Side-chain replacements in a minibinder against an ImmA/IrrE family metallo-endopeptidase

The target is an ImmA/IrrE family metallo-endopeptidase from Bacteroidota, and the sequence used may be a single domain of the protein. Its site comprises an exposed strand with neighboring helices and loops.

Target sequence: MTRLLLLALLITIGSCNEDPIVEEEQMLPYPGVDDRLWPYFERFELEGEQRGITLNLNTLNIQGRIESIDEEHIAGTCQFRGTSPRLVTIDSEFWNRSSDLFREFIVFHELGHCALRRDHDESASSSGVCLSIMRSGTTDCFDQYSVNTRAYYLDELFSKKGGI

Starting 82-residue minibinder: MEYEIEVELEKIYEDGEDVPSSYSVRAIPSPRDPDSEEEEVVIEITMADRALDDPELRERIGSTEEEQKAYFARIARRRLEQ

This is the structural model for those sequences.
């Protein structure tokens, strides 16, 4: 009878009740970031590194969401306050209707604020052509952002050092 | 928490009028307390590419810069309360 009591005590102490089950988030490249954003976060880091800017978006504590934004006029935001996690939010409706290139544009614009700490840059050519994807008038830059012009805009994006 | 809301607008010329294309919000704690660790909140907002096509939204936003800034300040205050 005393042998059964020892087994019961060991089972109670060794119970899985206190063990965390599965830490999948620790194996993820960007914990706390919507997995649909991961290719664009990775692309941002790679494009920066090719231009001499080494960034780790996890170390910068940047979070990412794709969700319905109640305000129909909003496509994306970057929000930050002091030491709180910086947050990129992309409107899910805008995301769903956008091409890969436009998804890249909006994510890179918001990471320009959140990761590079850039303000808006209203620079334009003498004919009014957008010179930076950090311009607050995104419609003009959407017309200019293409597979042929992408390299110029990314060279400009990573050449500035707002908070770097 | 109370905030003073500052709105910066960017506009494009569309169909004979200047319309908002994006905006930023600075929410500054008010009253300011120099001994407080309270920090301003910055929200950079990118407008949807179809916002200019919605006449009901354009009417709500308003036609003057003062009306437009007031509209976006109300939106920002509501989001900060969430």

All structures here are computer models, and every binding outcome is a prediction drawn from them rather than a measurement.

In the starting design, the binder's third strand pairs with the target's strand through backbone hydrogen bonds, from binder Val42, Glu44 and Thr46 to target Phe80, Cys78, Gly76 and Ala75. Several binder residues gather around target His73, and binder arginines form salt bridges with target Glu71 and Glu72. This design is the first lead, and each mutant is made from the current lead and compared with it.

The first mutant changes glutamate 10 to leucine, glutamate 44 to alanine and leucine 57 to lysine, and its predicted binding is impaired. Binder Ala44 keeps the strand pairing and sheds a like-charge approach to target Asp119. However, Leu10 in the binder's first strand loses target Ser136, and Lys57 in its first helix loses target Glu72. Lost packing may outweigh the relief of repulsion.

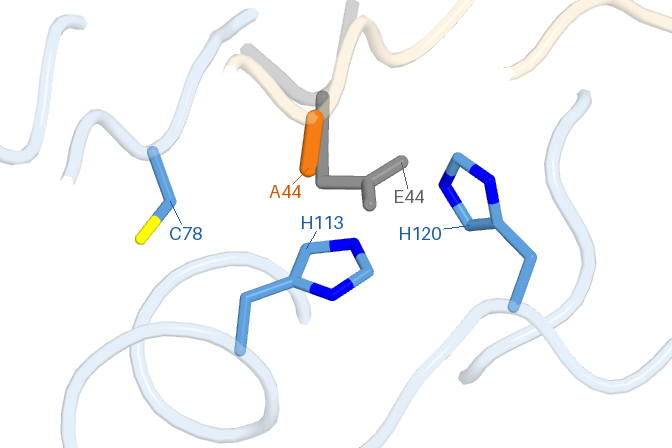
Glutamate 44 to alanine near target Cys78, His113 and His120, with the old side chain gray, the new one orange and target residues blue. These views use one predicted model apiece and draw its polar contacts as dashes; only those that persist from model to model count as bonds in the text.

Next to the current lead, a mutant with serine 22 to glutamine and methionine 47 to tyrosine is predicted to bind far worse. The original strand residues lie against target Ser136 and His73, respectively. Both replacements add bulk, but the mutant has no reliable placement on the target, so crowding is only a possibility.

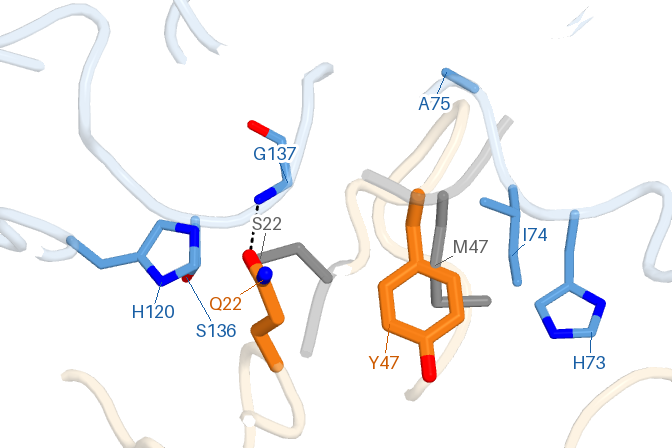
Methionine 47 to tyrosine and serine 22 to glutamine, with target His73, His120 and Ser136.

When methionine 47 to leucine with arginine 50 to glycine is set against the current lead, computed binding is about the same. Binder position 47 trades packing on target His73 for a backbone hydrogen bond to Thr138. In the following binder loop, Arg50 has no steady partner and Gly50 only grazes target Thr139. The starting design stays the lead.

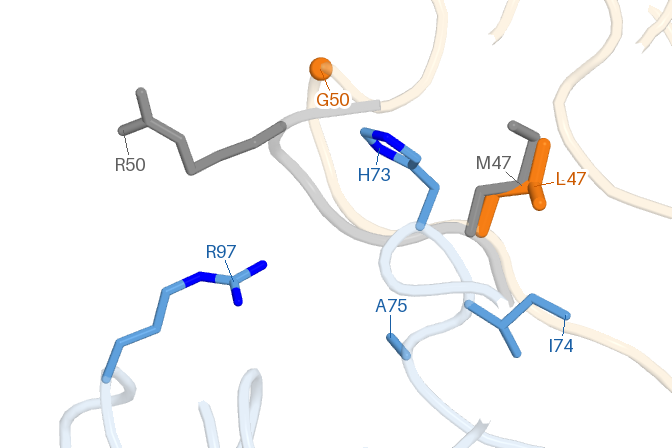
Methionine 47 to leucine and arginine 50 to glycine, with target His73, Ile74 and Arg97.

Once glutamate 40 is changed to threonine and leucine 57 to glutamate, the binder is expected to grip far more loosely. Binder Glu40 makes only marginal contact, whereas Leu57 rests on target Glu72 and His73. A carboxylate beside that glutamate could be repelled, although no dependable complex emerges to show it.

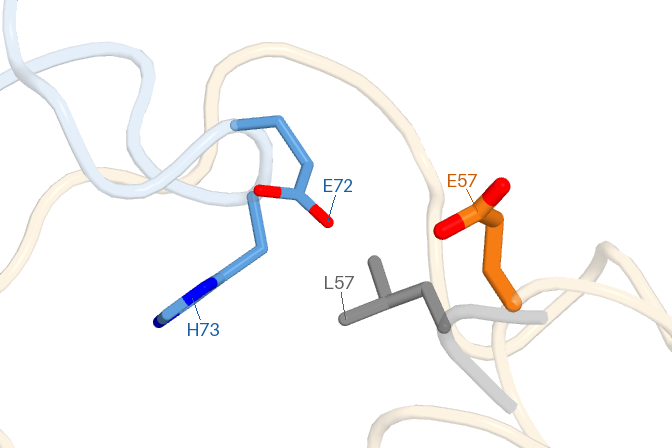
Leucine 57 to glutamate, overlaid on the earlier design's pose beside target Glu72 and His73.

Combining glutamate 39 to tyrosine, alanine 48 to leucine and phenylalanine 72 to methionine is highly unfavorable for predicted binding. In the lead, binder Glu39 hydrogen-bonds to the backbone of target Gly82, while binder Ala48 and Phe72 touch target His73. The mutant's position is uncertain, and disruption at either end of the paired strand could be responsible.

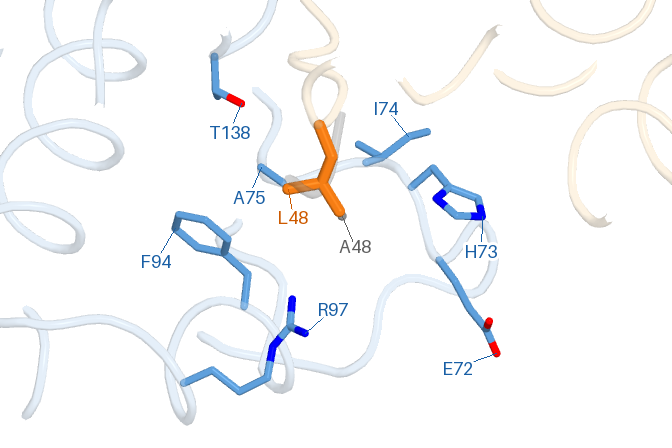
Alanine 48 to leucine among target His73, Ala75, Phe94 and Arg97.

With serine 22 to aspartate and glutamate 39 to leucine, modeled binding is severely impaired. Leucine cannot make the side-chain hydrogen bond to target Gly82, and aspartate adds charge where serine meets target Ser136. Without a trustworthy complex, neither explanation can be checked.

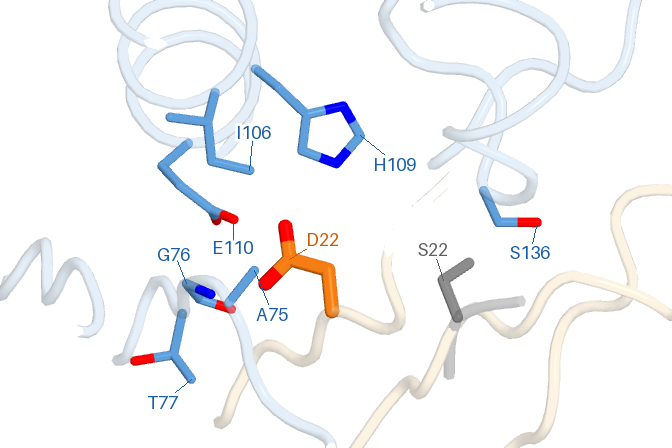
Serine 22 to aspartate, overlaid on the earlier design's pose near target His109, Glu110 and Ser136.

Compared with the current lead, a mutant carrying isoleucine 43 to alanine, threonine 46 to glutamine and alanine 48 to proline is predicted to bind far worse. No clear binding arrangement results. In the lead, binder Ile43 covers target Thr77 and Gln79, Thr46 hydrogen-bonds to target Glu110, and Ala48 pairs with the backbone of target His73. All could suffer, since alanine offers less surface, glutamine is longer and proline lacks an amide hydrogen.

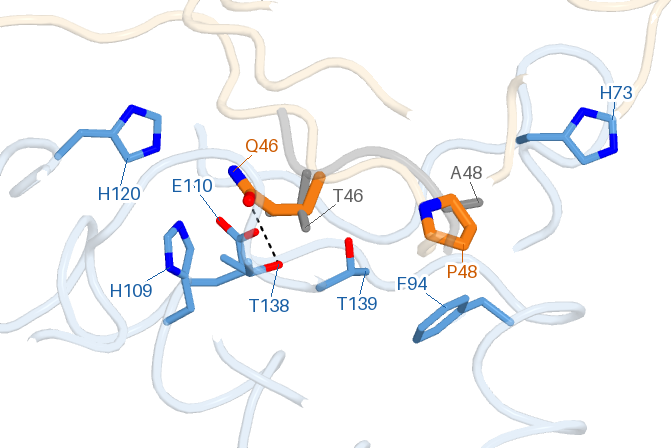
Threonine 46 to glutamine and alanine 48 to proline, with target His73, His109 and Glu110.

A mutant with isoleucine 12 to lysine, serine 21 to aspartate and glutamate 39 to arginine is weighed against the current lead, and its computed binding is far inferior. Binder Ile12 and Ser21 have little target contact. Arginine at binder position 39 would bring positive charge near target Arg81 and might forfeit the Gly82 bond, but the mutant cannot be placed with confidence.

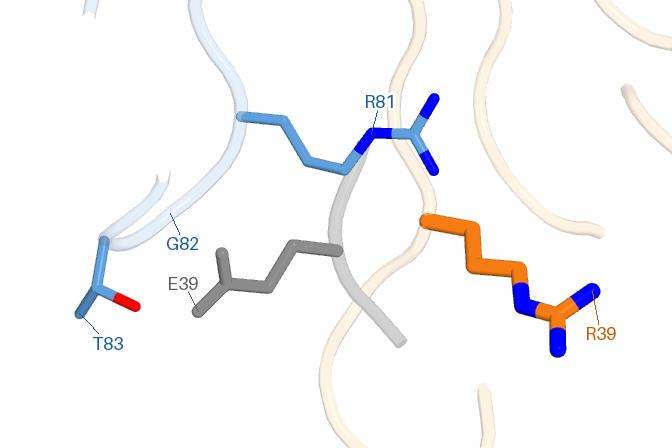
Glutamate 39 to arginine, overlaid on the earlier design's pose beside target Arg81, Gly82 and Thr83.

After serine 22 to glutamate, glutamate 44 to tyrosine and arginine 50 to glycine, the binder is expected to hold the target more tightly. Binder Tyr44 retains the strand pairing, lies against target Cys78, Phe80 and His113, and hydrogen-bonds to Asp119, which previously faced a like charge. Binder Glu22 gains hydrogen bonds to target His109 and His113 despite nearby Glu110, while Gly50 has no stable contact. All three replacements carry forward in the new lead.

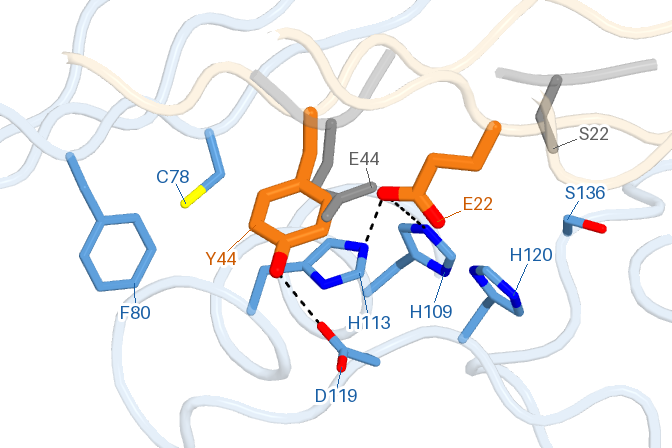
Glutamate 44 to tyrosine and serine 22 to glutamate, with target Phe80, His109, His113 and Asp119.

Tyrosine 44 to valine together with glutamine 82 to arginine is unfavorable for predicted binding. Valine keeps the backbone pairing and touches target His113, but gives up packing on Cys78 and Phe80 and the bond to Asp119. A new salt bridge from the binder's terminal Arg82 to target Glu67 apparently does not compensate.

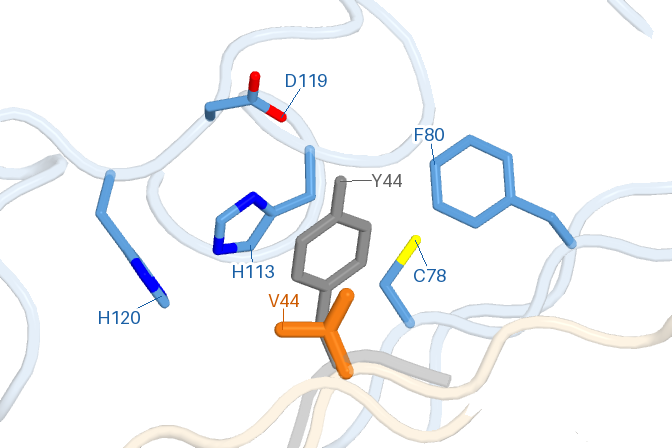
Tyrosine 44 to valine beside target Cys78, Phe80, His113 and Asp119.

For tyrosine 44 to glutamate with arginine 79 to lysine, modeled binding is impaired. The same ring contacts and hydroxyl bond disappear, while position 79 in the binder's second helix shifts its salt bridge from target Glu67 to Glu71. This again suggests that the tyrosine matters, although neither mutant isolates it.

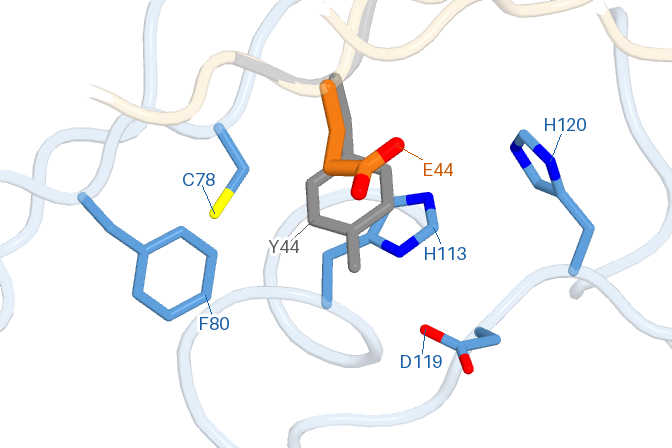
Tyrosine 44 to glutamate beside target Cys78, Phe80, His113 and Asp119.

Next to the current lead, the mutant with glutamate 40 to proline and aspartate 49 to proline is predicted to bind far better. Binder Asp49 touches target Phe142, whereas the nonpolar Pro49 reaches both Phe142 and Phe94. Binder position 40 remains peripheral. Elsewhere, binder Ser24 gains hydrogen bonds to target His120 and Glu122, and binder Arg26 a salt bridge to target Asp119, though Glu22 loses its bond to target His109. The prolines may also stiffen the loops flanking the third strand. Both carry forward in the new lead.

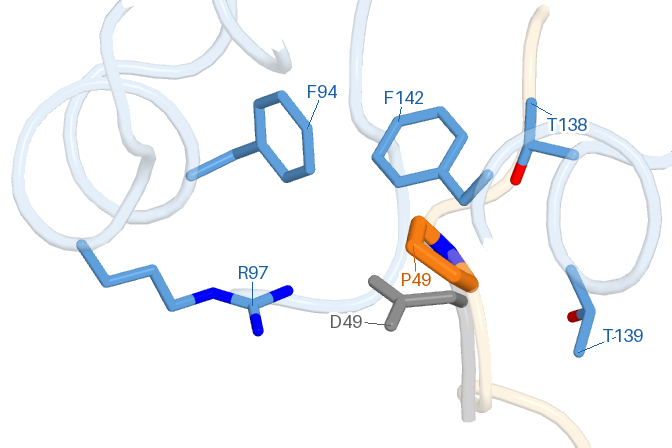
Aspartate 49 to proline with target Phe94, Arg97, Thr139 and Phe142.

When proline 40 to serine, alanine 48 to valine and tyrosine 71 to isoleucine are set together against the current lead, computed binding is inferior. Binder Val48 adds contact with target Ile74 and Phe94, but Ile71 in the second helix loses tyrosine's hydrogen bond to target Asp70. Binder Glu38 also loses its salt bridge to target Arg81, perhaps because Ser40 loosens the loop.

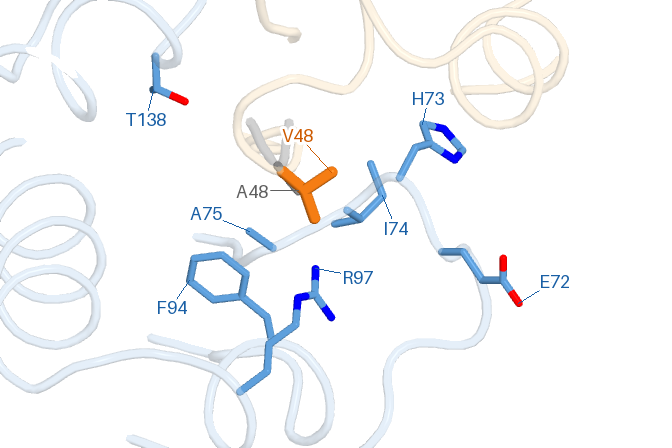
Alanine 48 to valine among target His73, Ile74, Ala75 and Phe94.

Once glutamate 22 is changed to serine and valine 25 to threonine, the binder is expected to grip more loosely. In this lead, binder Glu22 touches target Gly137 and hydrogen-bonds to Thr139, whereas the shorter serine reaches only Ser136. That lost bond is a plausible cause, although binder Val25, which just brushes target His120, could matter for the fold.

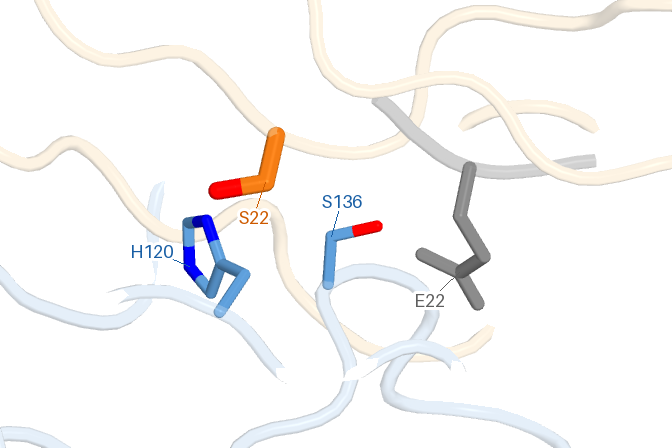
Glutamate 22 to serine near target His120 and Ser136, with the old binder overlaid on the new pose.

The combination of valine 25 to isoleucine, proline 40 to phenylalanine and threonine 46 to alanine is highly unfavorable for predicted binding. Binder Ala46 preserves the backbone pairing but loses packing on target Ile106 and His109 and hydrogen bonds to His109 and Glu110. The other two positions hardly touch the target, making the threonine the likeliest cause.

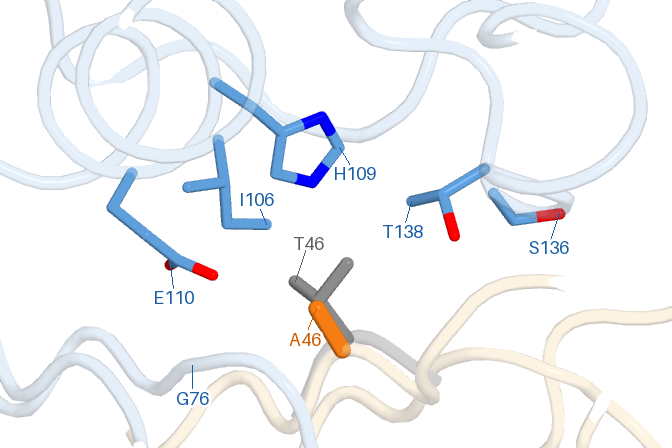
Threonine 46 to alanine with target Gly76, Ile106, His109 and Glu110.

With glutamate 22 to tyrosine and tyrosine 44 to arginine, modeled binding is severely impaired. Binder Arg44 forms a salt bridge with target Asp119 but no longer packs against Cys78 and Phe80, and binder Tyr22 lacks the bond to target Thr139. Binder Ser24 and Arg26 lose their polar contacts too. Charge pairing seems a poor substitute for this network.

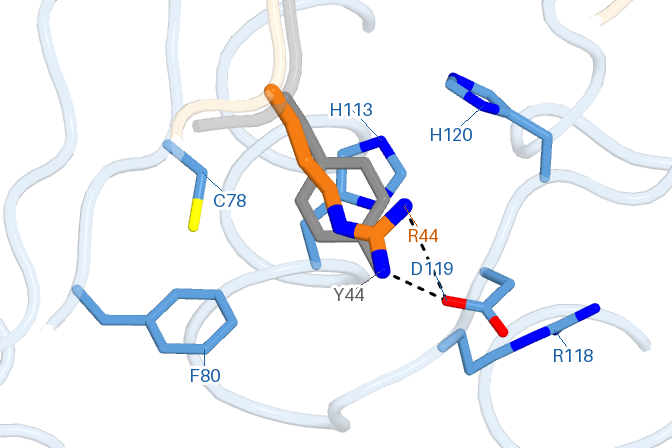
Tyrosine 44 to arginine beside target Cys78, Phe80, His113 and Asp119.

Relative to the current lead, a mutant with glutamate 39 to arginine, tyrosine 44 to arginine and alanine 48 to isoleucine is predicted to bind far worse. It alters the binder's partners for target Gly82, Phe80 and His73 at once, and no credible complex is available to separate the effects.

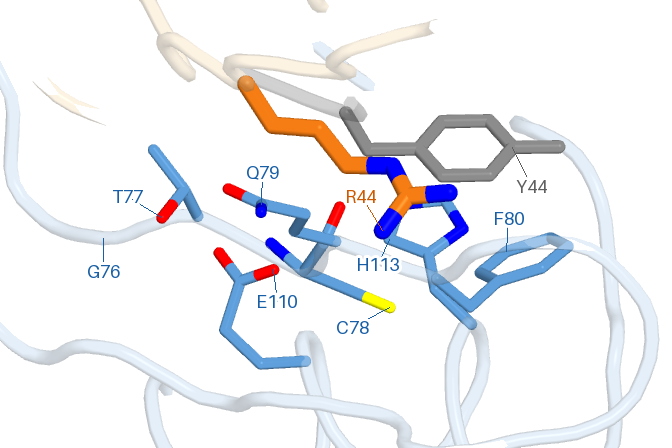
Tyrosine 44 to arginine, overlaid on the earlier design's pose near target Cys78, Phe80 and His113.

The best design overall carries serine 22 to glutamate, glutamate 40 to proline, glutamate 44 to tyrosine, aspartate 49 to proline and arginine 50 to glycine. Its interface is modeled with confidence, and it is predicted to bind far better than the start.

Best design: MEYEIEVELEKIYEDGEDVPSEYSVRAIPSPRDPDSEEEPVVIYITMAPGALDDPELRERIGSTEEEQKAYFARIARRRLEQ

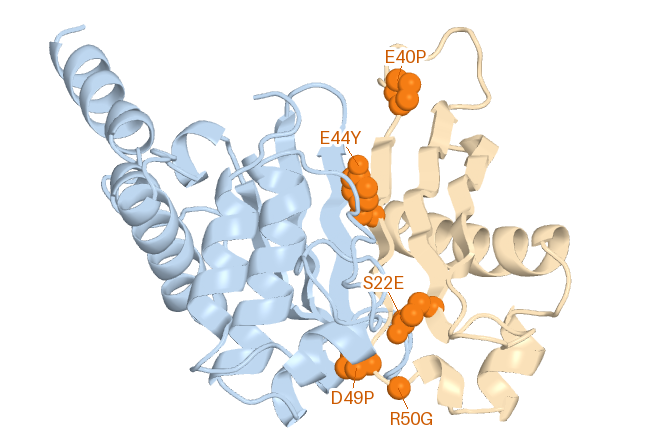
The whole final complex, with the target pale blue, the binder pale orange and side chains that differ from the start as orange spheres.

The predictions favor a binder strand, spanning positions 42 to 46, that pairs with target Ala75 to Phe80. On it, they favor threonine at 46, offering a small polar side chain to target His109 and Glu110, and tyrosine at 44, offering a ring to target Phe80 and His113 and a hydroxyl to Asp119. Flanking prolines at binder positions 40 and 49 are favored as a pair, the latter meeting target Phe94 and Phe142. Binder Glu22, Ser24 and Arg26 add polar contacts, and second-helix arginines face target Glu67 and Asp70.

The predictions disfavor mutants that replace binder Tyr44, Thr46 or Glu39, enlarge Ala48, or put a charge at Leu57. Because every mutant combines replacements, these preferences for individual positions remain inferences.